Engineer: A tryptophan sits on one of the target's strands, among aliphatic and aromatic neighbors. What are we working with?

Analyst: The target is ADP-ribosyl cyclase/cyclic ADP-ribose hydrolase from Linum tenue, possibly just one domain of it. Every structure and outcome here is computed, and none comes from an experiment.

Engineer: The target sequence is: MLSIVVLSGGYASSEYCLDELVKIMNCRKENGHRVFPVYYKVSPDDDVADPASSGVYKADLDRHKRRHSYDRVATWIHALRSISHISGWVVTDHT

Our starting baseline, an 80-residue minibinder, is: MTIVNVSGDAILEISGVTFIFKKLSKDKYLLEMELDGKSVYFPLDKKKDPVRILMPDLDDDDDDDDKDVKKPYNILVKLN

Predicted starting complex, target first:
Amino acid sequence: MLSIVVLSGGYASSEYCLDELVKIMNCRKENGHRVFPVYYKVSPDDDVADPASSGVYKADLDRHKRRHSYDRVATWIHALRSISHISGWVVTDHT
Amino acid sequence: MTIVNVSGDAILEISGVTFIFKKLSKDKYLLEMELDGKSVYFPLDKKKDPVRILMPDLDDDDDDDDKDVKKPYNILVKLN
Repeated sequence: MLSIVVLSGGYASSEYCLDELVKIMNCRKENGHRVFPVYYKVSPDDDVADPASSGVYKADLDRHKRRHSYDRVATWIHALRSISHISGWVVTDHT
Repeated sequence: MTIVNVSGDAILEISGVTFIFKKLSKDKYLLEMELDGKSVYFPLDKKKDPVRILMPDLDDDDDDDDKDVKKPYNILVKLN
């Protein structure tokens, strides 16, 4: 299985996208499935690795903390941090 | 989740990203993912490598001010 995951600036606004990311990362850990992230106009280090502290996902995760259990939001944050460590395709506006 | 069956050569275009499947043999495919004039290539084994594409809709509607989250593309490509 190859999973191509496009991480755009709006990715963390969707509980569906976050739940699917958790499933994909669990399959990678348990079954060795390949994951290829595309960091679409987001930075893996600045935006995705510590998403609850700063960057493009912070506002959405703060909103989720008010609406969902601590454990559910912590699981989403862990999945984002985990995928940020996978080398993928970084798409920028300019190089 | 949408399921797409690929048999032989195929092209999928989703929100400006082009996915090109080329059948190399009975059991082998090559996937090319093209964006912004650049490409990444994935050798695939038909028996081991269905492809999952999880992609937010990069193509926004008009000035819809509804805070509803747009549904992503969640596509499973099965190779035949």

How do they meet?

Analyst: The binder's sixth strand pairs with the backbone of target Leu2, Ile4 and Val6. Its fourth and fifth strands cover target Phe36, Val38, Tyr40 and that tryptophan, Trp89. Its seventh reaches the target helix at Tyr16 and Glu20.

Engineer: Take Asp49Thr/Pro50Tyr/Leu54Trp/Pro56Leu. Loop residues Asp49 and Pro50 meet target Arg34 and Met1 respectively. On the sixth strand, Leu54 touches target Tyr11, Glu20 and Ile24, and Pro56 touches Val6 and Tyr11.

Analyst: Predicted affinity is lower. Trp54 reaches further across the target helix, but Thr49 loses the salt bridge to Arg34 and Leu56 leaves Val6. Those losses may outweigh the added packing.

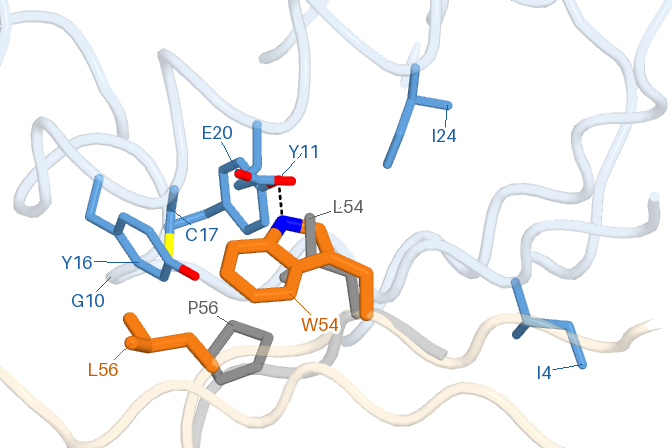
Leu54Trp and Pro56Leu near target Tyr11, Tyr16 and Glu20, with old side chains gray, new ones orange and target residues blue. The close-ups each come from a single predicted structure, whose polar contacts are dashed; the description keeps to bonds found in a majority of the models.

Engineer: What about Leu35Asn/Val40Pro? Leu35, on the fourth strand, lies against target Tyr40, Trp89 and Val91; Val40, on the fifth, against Phe36 and Trp89.

Analyst: That is a large predicted loss, and the binder shifts. Asn35 only grazes the target, and Pro40 keeps just Trp89. An amide probably suits this greasy patch poorly, and proline may disturb the strand.

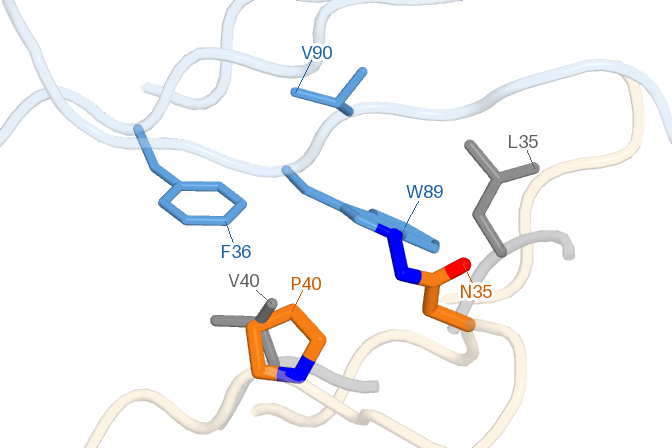
Leu35Asn/Val40Pro by target Phe36 and Trp89, with the old binder overlaid on the new pose.

Engineer: And Leu35Ile/Lys48Ile/Asp49Trp/Val51Tyr? Besides the Leu35 and Asp49 contacts, Lys48's backbone bonds to target Met1, and Val51 touches target Leu2.

Analyst: It scores far below the baseline. Ile35 and Tyr51 keep their partners, but the salt bridge to target Arg34 goes, along with the loop's backbone bonds to Met1 and Leu2. The loop is the likelier problem.

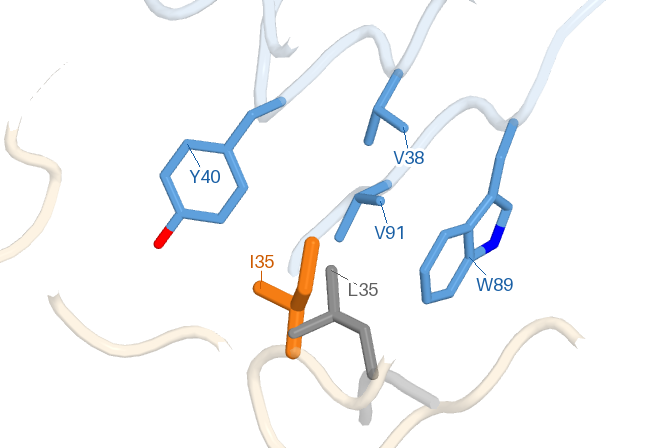
Leu35Ile beside target Tyr40, Trp89 and Val91.

Engineer: Consider Phe19Ile/Phe42Gly/Val51Ile/Leu58Tyr. Phe19 touches target Ile4, Phe42 covers Leu2 and Phe36, Val51 meets Leu2, and Leu58 meets Tyr40.

Analyst: The calculation strongly disfavors it and finds no reliable binding arrangement. Removing the Phe42 ring from the fifth strand could leave a hydrophobic cavity, though the other mutations may contribute.

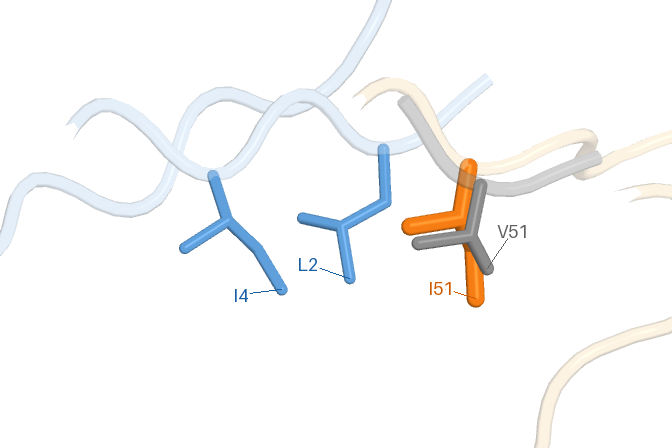
Val51Ile near target Leu2 and Ile4.

Engineer: How does Pro50Asp/Arg52His fare? Pro50 rests on target Met1. Arg52, on the pairing strand, touches target Ser3 and Ile24 and forms a salt bridge with Glu20.

Analyst: It gives a predicted gain and becomes the baseline. His52 keeps the backbone bonds and packing without the salt bridge. Asp50 keeps proline's contacts, while Asp49 gains a hydrogen bond to the backbone of target Met1. The loop may sit better, but neither mutation is isolated.

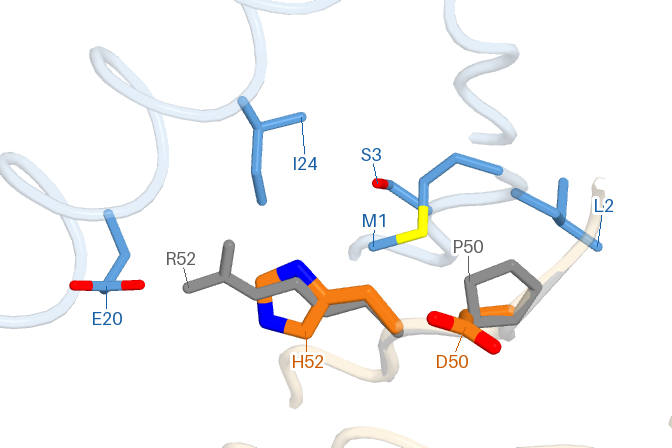
Pro50Asp/Arg52His near target Met1, Ser3, Glu20 and Ile24.

Engineer: What happens with Met33Ser/Pro72Lys? Met33, on the fourth strand, nestles among target Ile4, Phe36, Val38 and Trp89. Pro72, on the seventh, starts out against target Tyr16 and Cys17.

Analyst: Predicted affinity is far lower, with no convincing complex. Serine is probably too short and polar to fill methionine's pocket, and Lys72 could add to the damage.

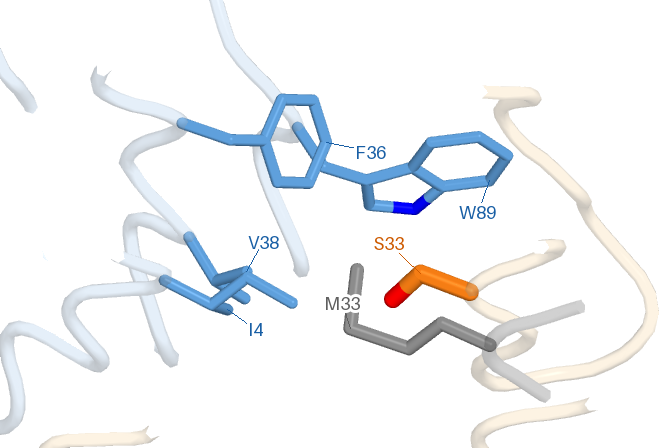
Met33Ser among target Ile4, Phe36, Val38 and Trp89.

Engineer: Now Leu35Ile/Asn74Asp. Leu35 sits in the target's Trp89 patch, and Asn74 hydrogen-bonds to target Tyr16 and Glu20.

Analyst: This outperforms the baseline in silico, and both mutations carry forward. Ile35 holds target Trp89 and Val91, and its branched shape suits a strand. Asp74 keeps the Tyr16 bond but puts a negative charge near Glu20, so the contacts don't readily explain the gain.

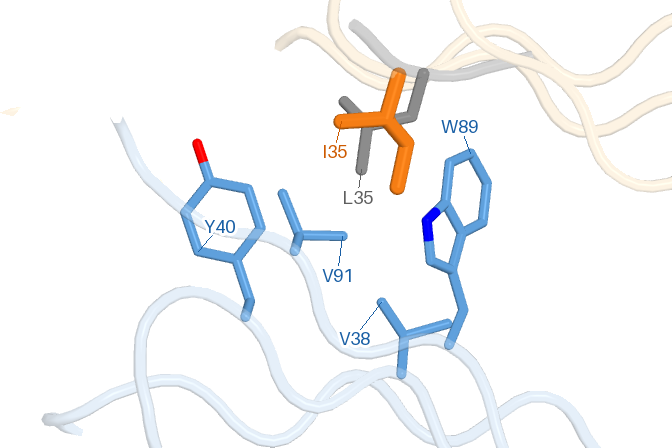
Leu35Ile beside target Val38, Tyr40, Trp89 and Val91.

Engineer: And Asp50Lys/His52Tyr? Asp50 lies against target Met1, His52 against target Ser3 and Ile24.

Analyst: The predicted loss is large. Tyr52 adds a hydrogen bond to target Glu20, but Lys50 leaves Met1, Asp49 loses its bond there, and Leu54 loses Ile24. The bigger side chains may unsettle their neighbors.

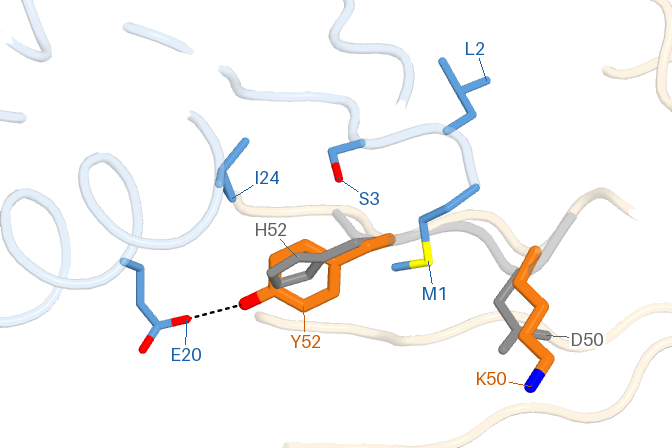
Asp50Lys/His52Tyr near target Met1, Glu20 and Ile24.

Engineer: What of Ser39Glu/Pro56Asp? Ser39 skims target Trp89, and Pro56 touches target Tyr11.

Analyst: It scores about level, so the baseline stays. Glu39 remains peripheral, and Asp56 only brushes target Tyr11 and its surroundings. Proline's contact there seems dispensable.

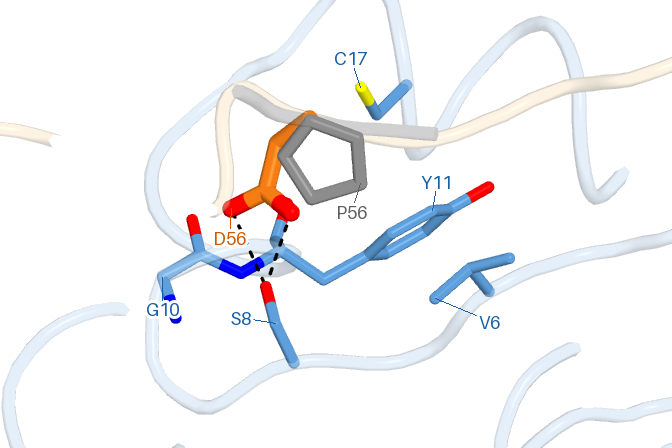
Pro56Asp near target Val6, Ser8, Gly10 and Tyr11.

Engineer: Take Leu31Tyr/Asp49Leu/Pro56Gln/Asp74Glu. Leu31 grazes target Leu2 and Ile4, Asp49 bonds to Met1 and Arg34, Pro56 meets Tyr11, and Asp74 bonds to Tyr16.

Analyst: It underperforms badly in silico, with no trustworthy pose. Leucine cannot supply Asp49's salt bridge, and Glu74 might bring its charge closer to target Glu20, but the causes can't be separated.

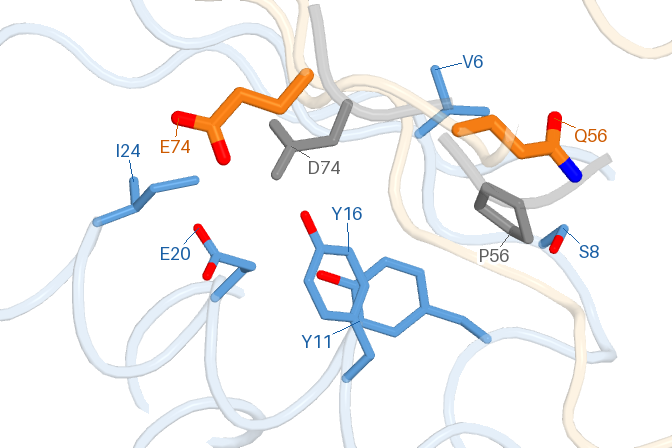
Asp74Glu and Pro56Gln near target Tyr11, Tyr16 and Glu20.

Engineer: How about Phe19Met/Asp50Val? Phe19, on the third strand, now just brushes target Ile4, and Asp50 rests on target Met1.

Analyst: The calculation disfavors it. Met19 packs against Ile4 and Val50 keeps aspartate's contacts, yet binder Asp49 loses its salt bridge and binder Leu76 leaves target Met1. Position 50 may help arrange the loop.

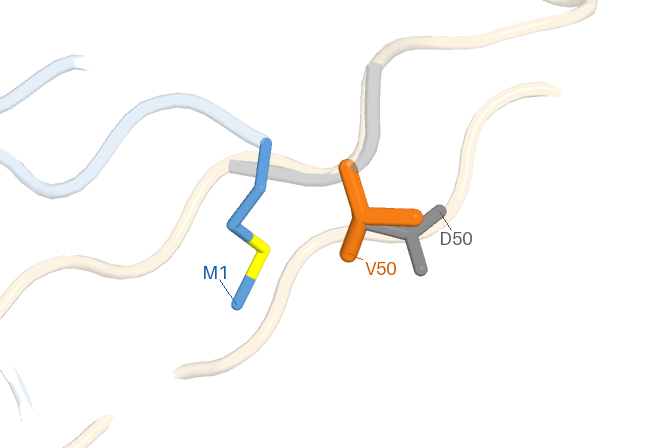
Asp50Val beside target Met1.

Engineer: Consider Lys22Thr/Tyr41Phe/Pro56Val/Asn80Gln. Of these, only Pro56 has a steady target contact, with Tyr11.

Analyst: Predicted affinity is higher, making this the baseline. Val56 fits against target Gly10, Tyr11 and Cys17, and the backbones of binder Met1 and Lys70 gain bonds to target Tyr16 and Ser13 respectively. A compact, strand-friendly valine plausibly helps, although the other three mutations could act through the fold.

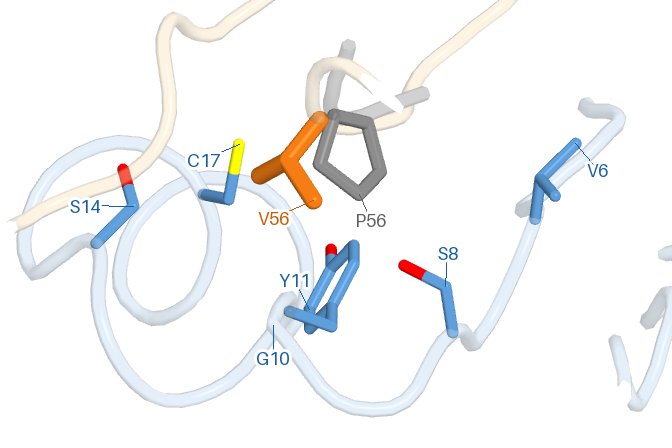
Pro56Val near target Gly10, Tyr11 and Cys17.

Engineer: And Phe19Met/Val56Thr? Phe19 is at the fringe of target Ile4, and Val56 has the contacts you just described.

Analyst: The prediction is essentially unchanged, and the baseline stands. Met19 stays marginal. Thr56 keeps valine's contacts and adds a hydrogen bond to target Ser8, suggesting that shape matters more than polarity here.

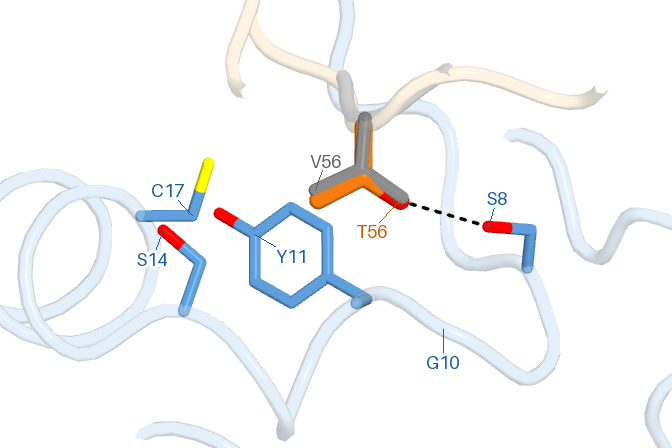
Val56Thr near target Ser8, Gly10, Tyr11 and Cys17.

Engineer: What about Asp68Tyr/Pro72Leu? Asp68, in a loop, skims target Ser13, and Pro72 lies against target Tyr16.

Analyst: That brings a large predicted loss. Neither new residue holds a contact, and the backbone bonds to target Tyr16 and Ser13 disappear. Proline's rigid ring may position this stretch of the binder.

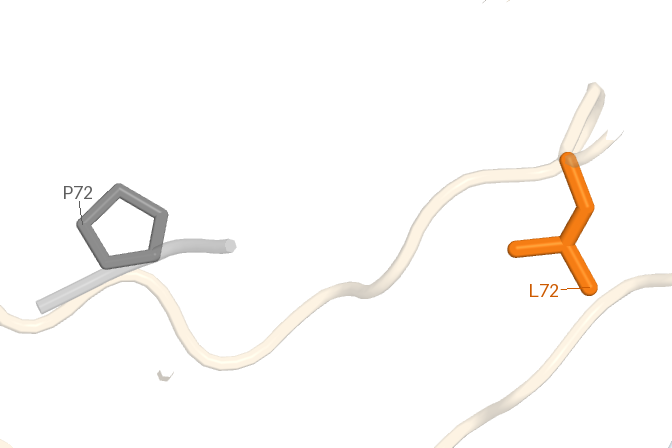
Pro72Leu, with the old binder overlaid on the new pose.

Engineer: Now Phe19Glu/Met33Val. Phe19 brushes target Ile4, and Met33 fills the pocket beside target Phe36 and Trp89.

Analyst: It scores far below the baseline and yields no dependable complex. Valine, like serine, probably lacks the reach for that pocket. Glu19 may also bury a charge among hydrophobic residues.

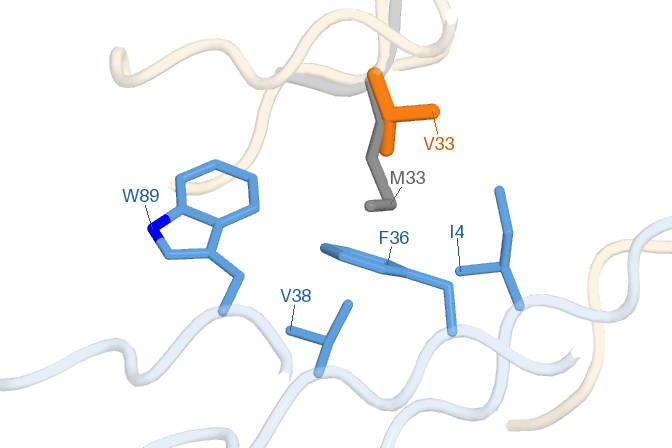
Met33Val among target Ile4, Phe36, Val38 and Trp89.

Engineer: How does Leu54Asn/Asp66Asn do? Leu54 pairs with the target strand and touches Tyr11, Cys17, Glu20 and Ile24. Asp66, in a loop, has no steady partner.

Analyst: It is about even in silico, so we keep the baseline. Asn54 retains the backbone pairing and most of the packing, and hydrogen-bonds to target Tyr11. A neutral polar residue near leucine's size appears acceptable.

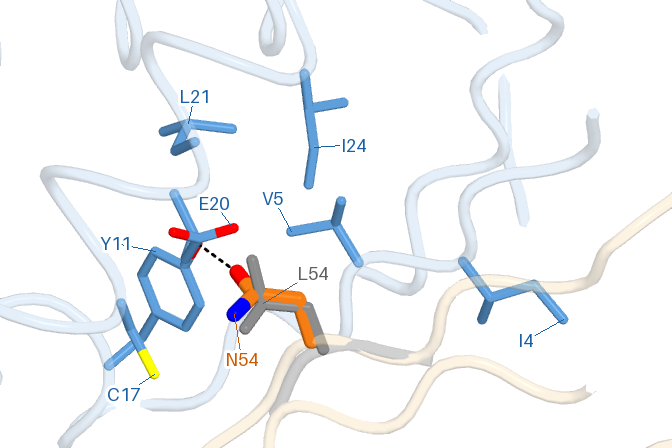
Leu54Asn near target Tyr11, Cys17 and Ile24.

Engineer: Take Thr22Lys/Lys38Val/His52Asn/Leu54Arg. Thr22 is off the interface, Lys38 lies on target Trp89 and Thr95, and His52 and Leu54 both touch target Ile24.

Analyst: Predicted affinity is much lower. Arg54 forms a salt bridge with target Glu20 but leaves Tyr11 and Cys17. Asn52 loses Ile24, Val38 loses Thr95, and the backbone bonds to Tyr16 and Ser13 go. The charge pair apparently cannot make up for all that.

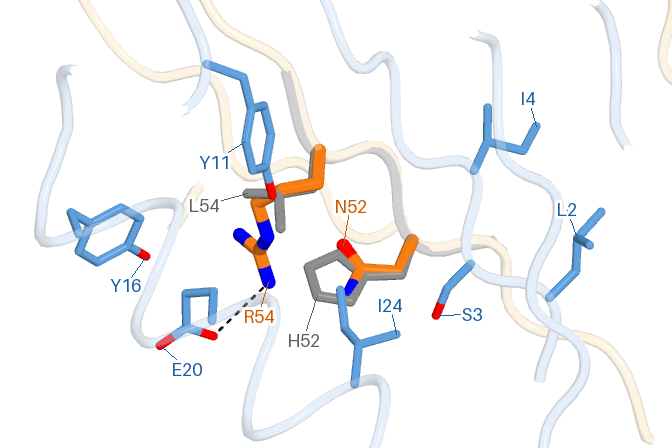
Leu54Arg and His52Asn near target Tyr11, Glu20 and Ile24.

Engineer: And Leu31Ala/Lys38Tyr/Ile53Phe/Leu54Glu? Leu31 and Ile53 graze target Ile4, Lys38 covers Trp89 and Thr95, and Leu54 faces the target helix.

Analyst: It is heavily disfavored by the calculation, which settles on no credible pose. Glu54 would put a negative charge beside target Glu20, though the other mutations could also disrupt packing.

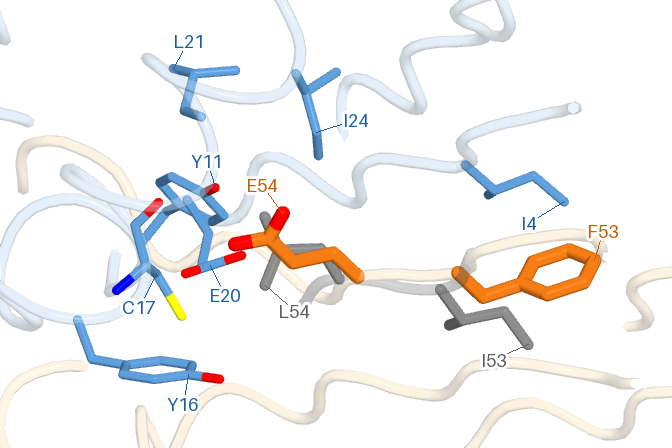
Leu54Glu and Ile53Phe near target Ile4, Tyr11 and Glu20, with the variant overlaid on the baseline's pose.

Engineer: What of Ile35Met/Val40Trp/Asp50Tyr/Val69Tyr? Ile35 and Val40 flank target Trp89, Asp50 meets Met1, and Val69, in a loop, touches Ser13 and Ser14.

Analyst: It underperforms in silico. Met35 adds target Val38, Trp40 adds Phe36, and Tyr50 keeps Met1. However, Tyr69 loses its contacts, binder Lys70 loses its bond to Ser13, and Leu54 leaves Ile24. Extra bulk may compromise the fit elsewhere.

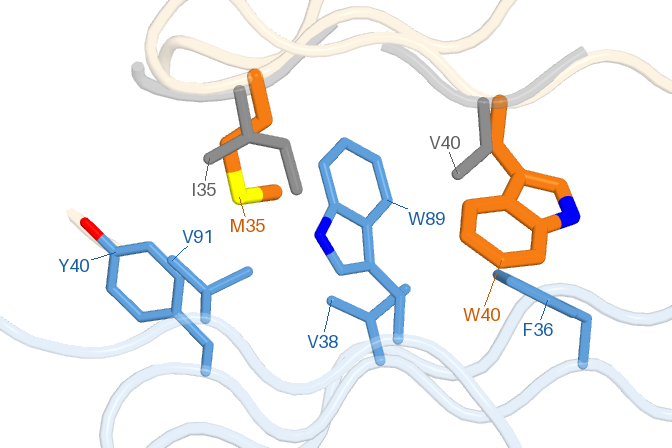
Ile35Met and Val40Trp near target Phe36, Val38 and Trp89.

Engineer: Which design comes out best overall?

Analyst: The one carrying Lys22Thr/Leu35Ile/Tyr41Phe/Pro50Asp/Arg52His/Pro56Val/Asn74Asp/Asn80Gln. It scores far above the start, with a confidently predicted interface.

Its sequence is: MTIVNVSGDAILEISGVTFIFTKLSKDKYLLEMEIDGKSVFFPLDKKKDDVHILMVDLDDDDDDDDKDVKKPYDILVKLQ

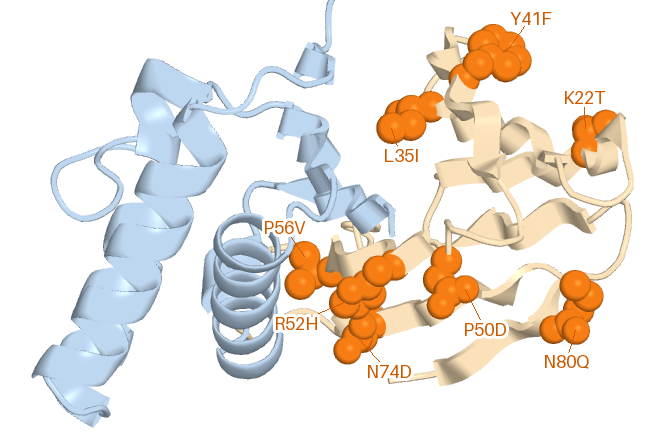
The final complex, with the target pale blue, the binder pale orange and side chains that differ from the start as orange spheres.

Engineer: So what does this target want from a binder?

Analyst: The predictions favor backbone pairing from binder positions 48, 50, 52 and 54 to the target's first residues, backed by hydrophobic cover for target Phe36 and Trp89. That cover comes from a long methionine at binder position 33, isoleucine at 35, valine at 40 and phenylalanine at 42, with Lys38 alongside.

Toward the target helix, they favor histidine at binder position 52, a medium-sized neutral residue at 54, valine or threonine at 56, and proline at 72, with Asp74 bonding to target Tyr16. They also favor keeping binder Asp49 and Asp50 in the loop.

They disfavor designs that shorten 33, strip the ring from 42, put a polar residue at 35 or a charge at 54, or add bulk to the loops. Salt bridges to target Glu20 appear unnecessary. Since the mutations come in groups, each single-position preference remains an inference.